# Fitting a minibinder to a schistosome PB1 domain

A surface that mixes hydrophobic side chains, exposed backbone and charged loops poses a chemical problem. A binder must displace water from the nonpolar patches while supplying partners for the polar groups it covers. Here the surface belonged to a PB1 domain-containing protein from Schistosomatidae, and the partner was a helical minibinder of 74 residues.

Target sequence: MLAIKFFIYNPECSIPITYRLQWSLFKNMDWNKLIKKLHEITHKQYSGFTLTWNDGFHNCIITDVKDILRAVEYMQTKQLHHDDCLHIKVNSLPKSLPNENVFTISNSSK

Starting binder: SDEEQFSKLSDDKKLAFLMGLFNKVRDDPELGEEARRFFRRVNRENRGKEELSVSPAAGLKMFRKLLRRYREMQ

All structures and binding outcomes were computed, and none was measured. Each design was made from, and compared with, the best one so far, called the reference.

## Design 1: A16I and R36K

Binder Ala16, in helix 2, had no steady target contact, while Arg36, in helix 3, lay against target Thr63 and Asp64 and formed a salt bridge with the latter. With A16I and R36K, the binder was predicted to rank above the starting design, and it became the reference.

Lys36 kept the salt bridge and the packing against Asp64, and Ile16 grazed target Leu93. Added nonpolar surface with the charge preserved may have helped, but neither change could be credited separately.

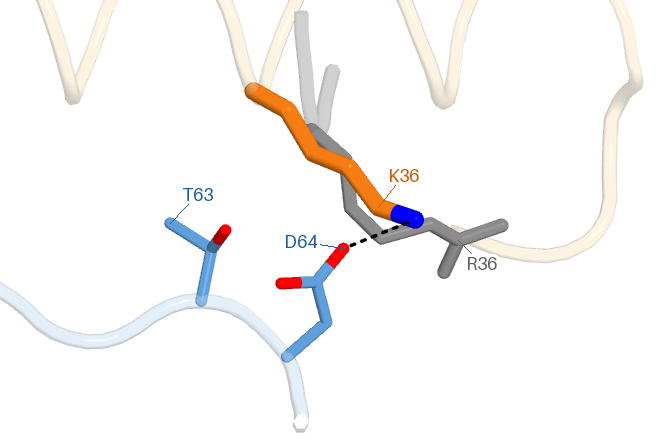
R36K beside target Thr63 and Asp64, with the old side chain gray, the new one orange and target residues blue. Throughout, dashed lines are the polar contacts of just the one model drawn; only those that persist from model to model count as bonds in the text.

## Design 2: N43T

Binder Asn43, in helix 3, rested on target Cys60 and Ile61 and hydrogen-bonded to the Ile61 backbone. N43T was predicted to underperform the reference by a wide margin.

No reliable pose emerged. Threonine is shorter and branches close to the backbone, so in this arrangement it may have been poorly placed to make the bond.

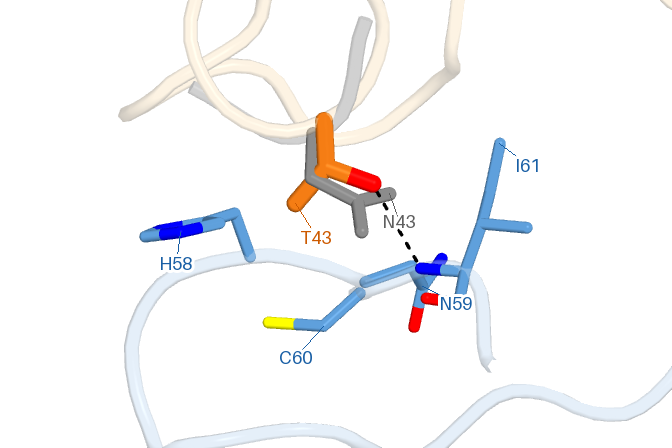
N43T beside target His58, Asn59, Cys60 and Ile61.

## Design 3: F22V

Binder Phe22, in helix 2, leaned on target Thr63. In the prediction, F22V strongly disfavored complex formation.

The binder had no convincing placement. Replacing a broad ring with a small branched group probably removed packing against the target, within the binder, or both.

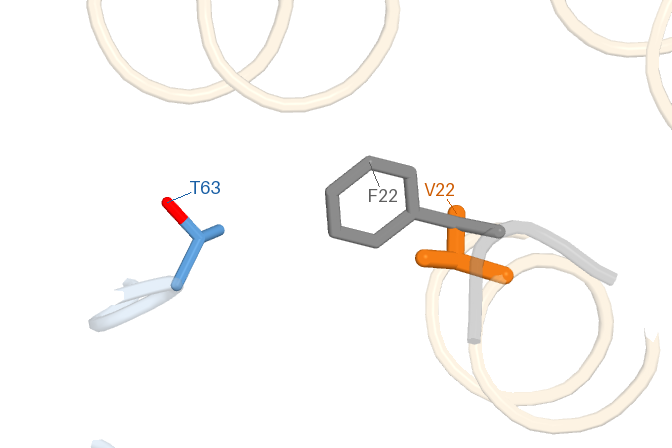
F22V beside target Thr63.

## Design 4: K36Y

Binder Lys36 lay against target Asp64 and paired with its charge. The K36Y design was expected to bind far more loosely.

Its pose was uncertain. Arginine and lysine had both supplied a positive charge on a flexible chain, and the loss of that feature was the likely cause.

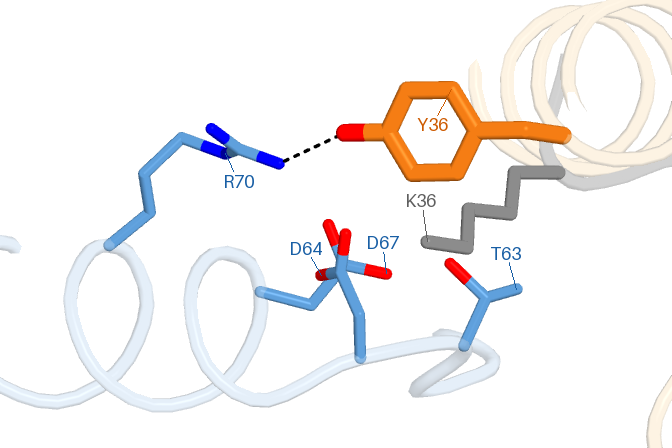
K36Y beside target Thr63, Asp64, Asp67 and Arg70.

## Design 5: R26I

Binder Arg26, in the loop after helix 2, packed against target Trp31 and hydrogen-bonded to the Thr63 backbone. Relative to the reference, R26I was predicted to bind much worse.

No dependable complex was obtained. Isoleucine offers nonpolar surface, but it lacks arginine's reach and hydrogen-bond donors, both of which probably mattered.

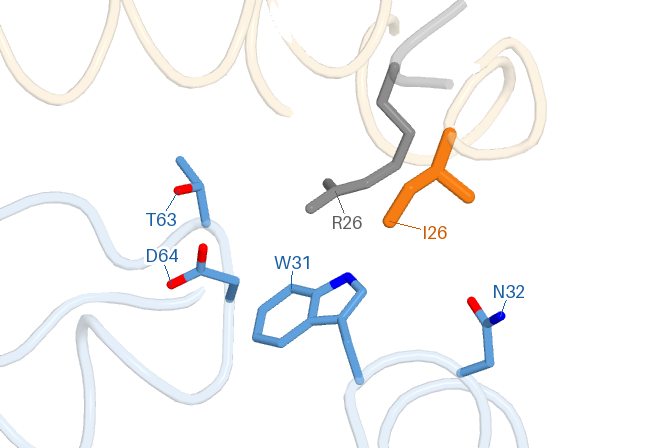
R26I beside target Trp31, Asn32, Thr63 and Asp64.

## Design 6: R47H

Binder Arg47, in the loop after helix 3, touched target His58. With R47H, the binder ranked alongside the reference in predicted binding, and the change was not kept.

His47 hydrogen-bonded to target Asp55 and packed against it and Tyr74, while binder Arg40 gained contact with target Asp67. The new contacts apparently just offset the old one.

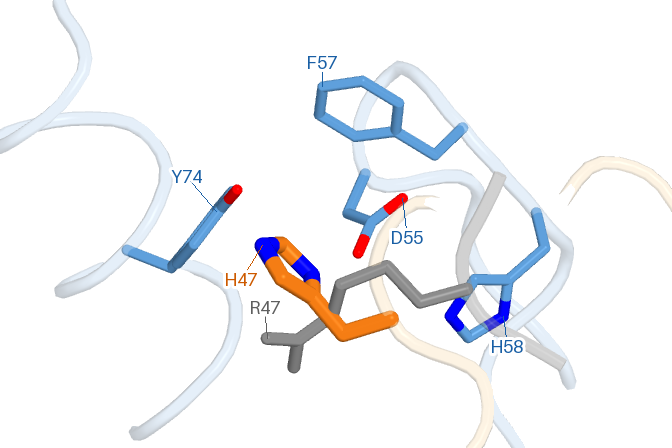
R47H beside target Asp55, Phe57, His58 and Tyr74.

## Design 7: R26V and L67F

Binder Arg26 linked target Trp31 and Thr63, and Leu67, in helix 4, rested on target Phe103. R26V with L67F fell far short of the reference in the prediction.

The pose could not be established. Valine shares isoleucine's limitations, so losing Arg26 could have sufficed, but the effect of L67F remained unknown.

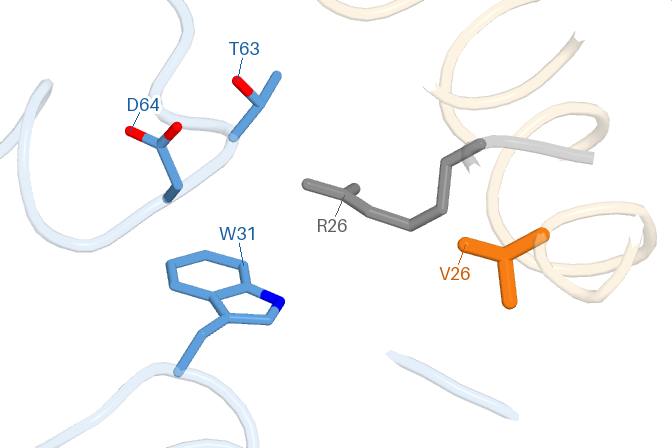
R26V beside target Trp31, Thr63 and Asp64.

## Design 8: F17L

Binder Phe17, in helix 2, contacted target Pro98, Val102 and Phe103. F17L was predicted to favor complex formation, and this design became the reference.

Leu17 retained only Phe103, and the binder shifted. Its Ile16 gained target Gly48 and Phe49, and its Lys13 reached target Leu93. Packing was lost between binder Met19 and target Ile61, binder Phe22 and target Thr63, and binder Lys36 and target Asp64. The smaller side chain may have let helix 2 settle against the target's strands.

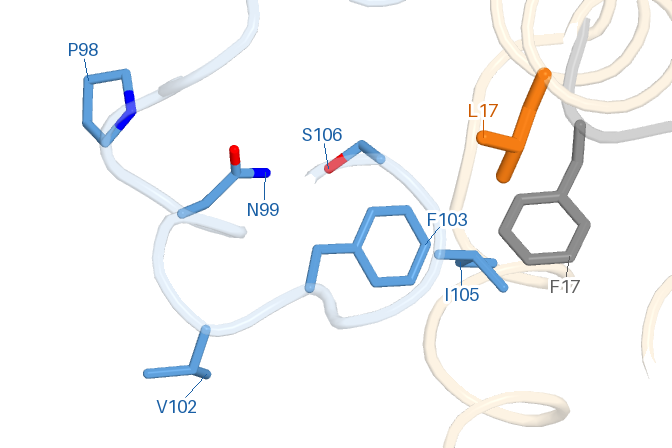
F17L beside target Pro98, Asn99, Val102, Phe103, Ile105 and Ser106.

## Design 9: N43T

In the shifted complex, binder Asn43 still touched target Cys60 and Ile61 and bonded to the Ile61 backbone. N43T was now predicted to bind far more tightly, and this design became the reference.

Thr43 kept the hydrogen bond and packed against target His58 and Cys60. Only F17L distinguished this sequence from Design 2, so the shift had probably created a position suited to the shorter side chain. The value of a change depended on its background.

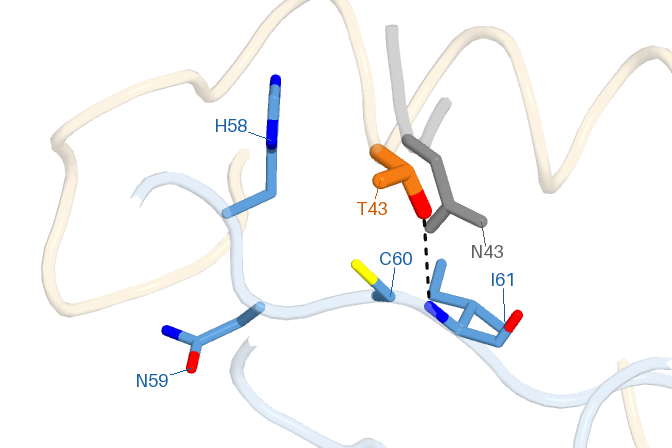
N43T beside target His58, Asn59, Cys60 and Ile61.

## Design 10: F39S and E50L

Binder Phe39, in helix 3, covered target Ile61 and Thr63, and loop residue Glu50 made a backbone hydrogen bond to target Asn59. Together, F39S and E50L were expected to bind much worse than the reference.

Ser39 only brushed its partners, and Leu50 lay against target Thr50 instead of bonding to Asn59. The binder moved, with its Leu9 and Lys13 leaving target Phe103 and Leu93 for Pro98, and its Ile16 trading target Gly48 for Pro94. Either the lost aromatic cover or the altered loop could have been responsible.

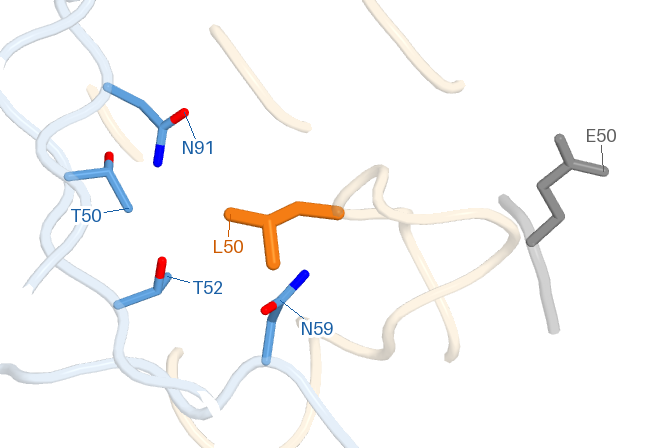
E50L beside target Thr50, Thr52, Asn59 and Asn91, with the old binder laid onto the new pose.

## Design 11: R47T

Binder Arg47 now lay along target Phe57 and His58. With R47T, predicted binding ranked far below the reference.

Thr47 touched target Tyr74 instead, and the pose shifted. Binder Leu52 lost target Asn59, while binder Leu67 gained target Val102. Histidine had been tolerated in an earlier background, which suggested a need for a large, flat side-chain group rather than for arginine specifically.

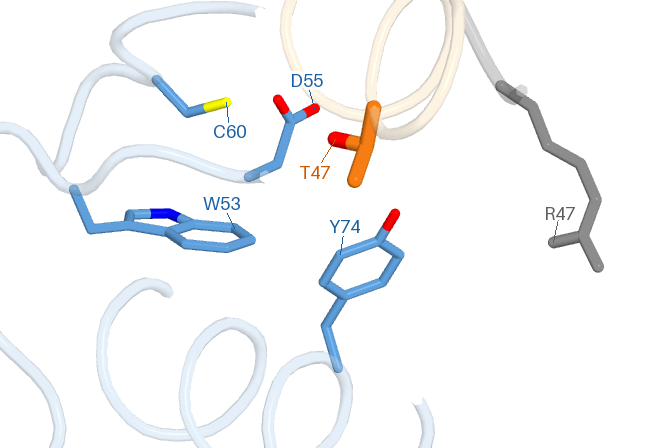
R47T beside target Trp53, Asp55, Cys60 and Tyr74, with the old binder laid onto the new pose.

## Design 12: K13Q

Binder Lys13, in helix 2, rested on target Leu93. K13Q roughly matched the reference in predicted binding and was not carried forward.

Gln13 lightly touched target Leu93 and Leu97. With nonpolar partners, lysine's charge had probably contributed little.

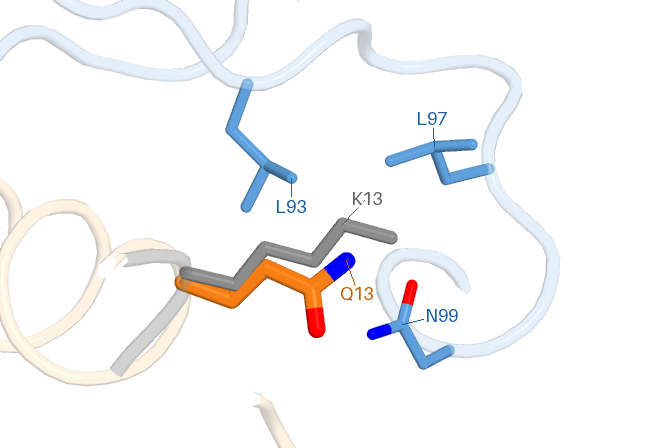
K13Q beside target Leu93, Leu97 and Asn99.

## Design 13: T43A

Binder Thr43 fitted against target His58 and Cys60 and bonded to the Ile61 backbone. T43A was computed to disfavor complex formation strongly.

No trustworthy pose remained. Alanine has neither the hydroxyl nor the branching methyl group, so hydrogen bonding and packing probably both suffered.

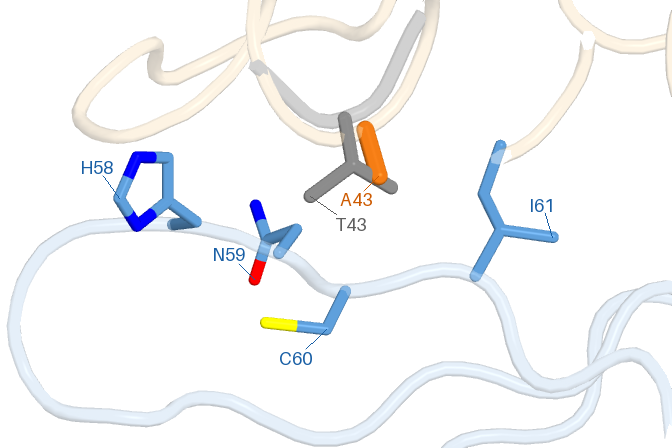
T43A in superposition beside target His58, Asn59, Cys60 and Ile61.

## Design 14: R26Y and L52V

Binder Arg26 contacted target Trp31 and the Thr63 backbone, and loop residue Leu52 touched target Asn59 and Ile61. With R26Y and L52V, the binder was predicted to hold the target more loosely.

Tyr26 kept Trp31 but not the hydrogen bond, and Val52 made no steady contact. Binder Glu50 lost its bond to target Asn59, and binder Leu9 left target Phe103. New packing by binder Met19 on target Thr50 and binder Lys36 on target Thr63 apparently did not compensate. The cost could not be divided between the changes.

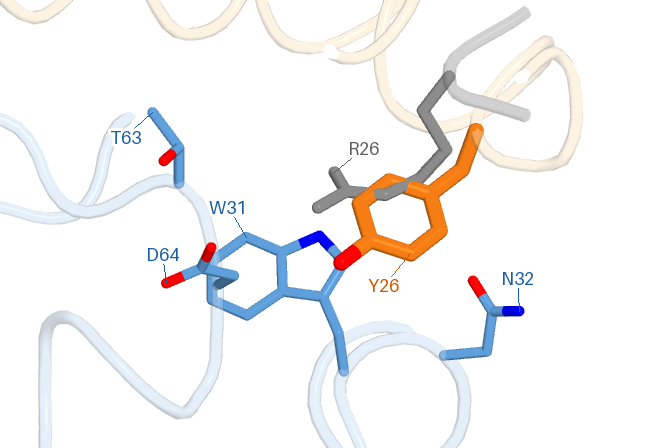
R26Y beside target Trp31, Asn32, Thr63 and Asp64.

## Design 15: P29K

Binder Pro29, in helix 3, had no lasting contact with the target. P29K was expected to bind about as well as the reference, which stayed in place.

Lys29 also remained clear of the target, which probably explained the tolerance. Binder Leu9 lost target Phe103 without evident cost.

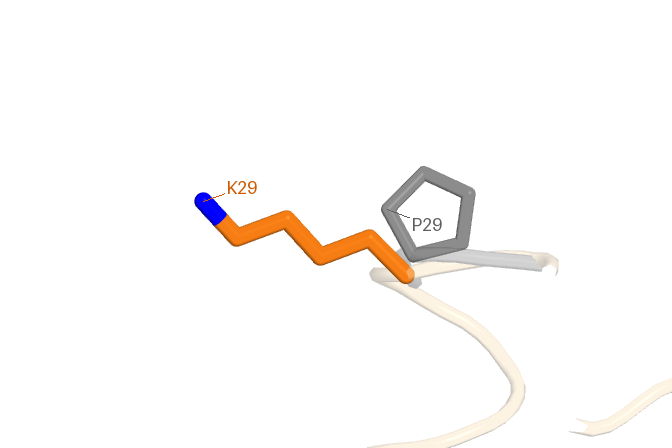
P29K, with no target residue close enough to be drawn.

## Design 16: I16D

Binder Ile16 nestled among target Gly48, Phe49, Asn91, Ser92 and Leu93, with a backbone hydrogen bond to Thr50. With I16D, the binder ranked far below the reference in the prediction.

Asp16 retained only Leu93, and the pose moved. Binder Lys13, Asn23 and Thr43 lost contacts with target Leu93, Trp31 and His58, respectively. Gains elsewhere, including a salt bridge from binder Arg40 to target Asp64, did not offset the losses. A carboxylate is costly to strip of water and probably suited this enclosed position poorly.

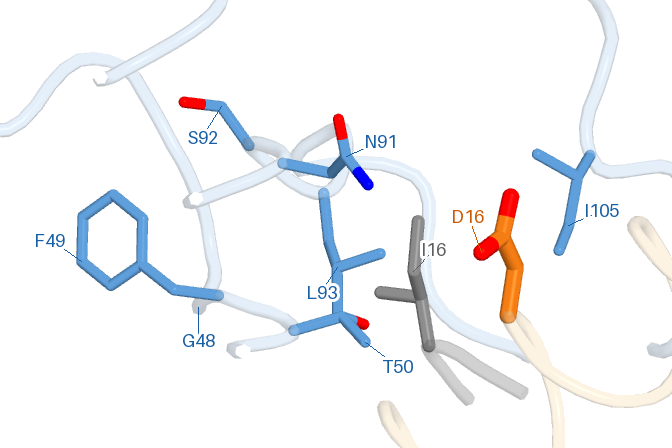
I16D beside target Gly48, Phe49, Thr50, Asn91, Ser92, Leu93 and Ile105.

## Design 17: K13Q and K61A

Binder Lys13 touched target Leu93, whereas Lys61, in helix 4, had no steady partner on the target. K13Q with K61A was predicted to match the reference, and neither change was kept.

Gln13 packed against Leu93, and Ala61 stayed out of the interface. Neither positive charge appeared necessary.

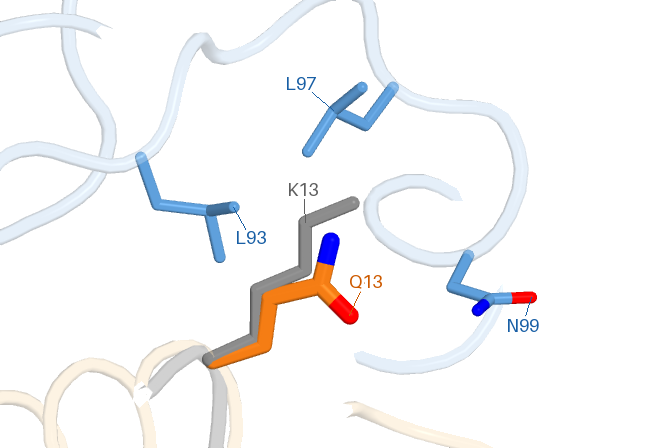
K13Q beside target Leu93, Leu97 and Asn99.

## Design 18: K13Q and T43N

Binder Lys13 lay on target Leu93, and Thr43 engaged target His58, Cys60 and the Ile61 backbone. K13Q with T43N was predicted to disfavor complex formation.

Gln13 kept Leu93, and Asn43 kept the hydrogen bond but exchanged His58 packing for Ile61. In the following loop, binder Arg47 and Gly48 lost target Phe57, and binder Leu52 lost target Asn59, although binder Leu17 and Lys24 gained target Ile105. Because K13Q alone had been neutral, T43N was the likely cause, perhaps through a poorer seating of that loop.

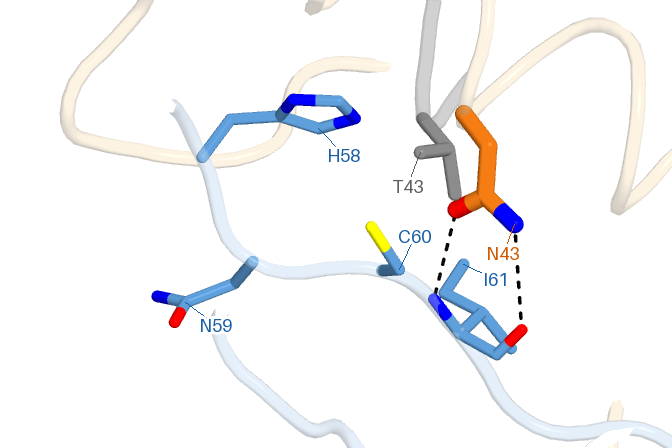
T43N beside target His58, Asn59, Cys60 and Ile61.

## The best design and what the target wants

Design 9, carrying A16I, F17L, R36K and N43T, was the best overall. Its modelled interface was confident, and its predicted binding far exceeded that of the starting design.

Final binder: SDEEQFSKLSDDKKLILLMGLFNKVRDDPELGEEAKRFFRRVTRENRGKEELSVSPAAGLKMFRKLLRRYREMQ

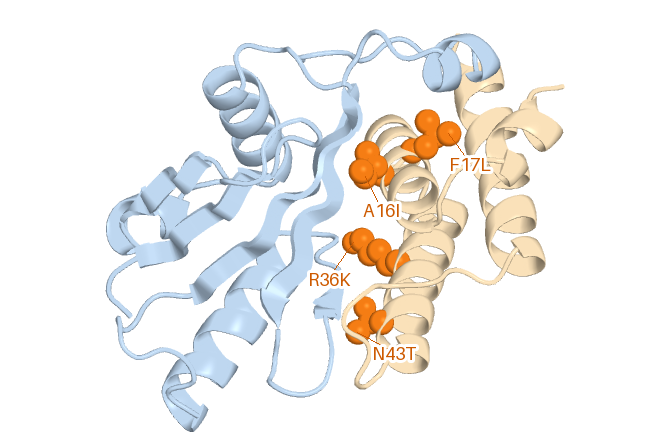
The final complex, with the target pale blue, the binder pale orange and side chains that differ from the start shown as orange spheres.

The predictions favored nonpolar packing along binder helix 2: isoleucine at 16 between target Phe49 and Leu93, leucine rather than phenylalanine at 17 against target Phe103, and a bulky ring at 22 against target Thr63. Binder Phe39 and Leu52 also covered target Ile61, though neither was tested alone.

They also favored well-placed polar groups: arginine at binder position 26 for target Trp31 and the Thr63 backbone, and a positive charge at 36 for target Asp64. Position 43 called for a hydrogen-bond partner for the target Ile61 backbone, with threonine preferred only once Leu17 was present. A large side chain at 47 suited the target's Phe57–His58 loop, beside backbone bonds from binder residues 48 to 50.

Binder positions 13, 29 and 61 tolerated the changes tried. The predictions argued against a negative charge at 16, a small side chain at 22, short aliphatic residues at 26, an uncharged ring at 36, alanine at 43 and threonine at 47.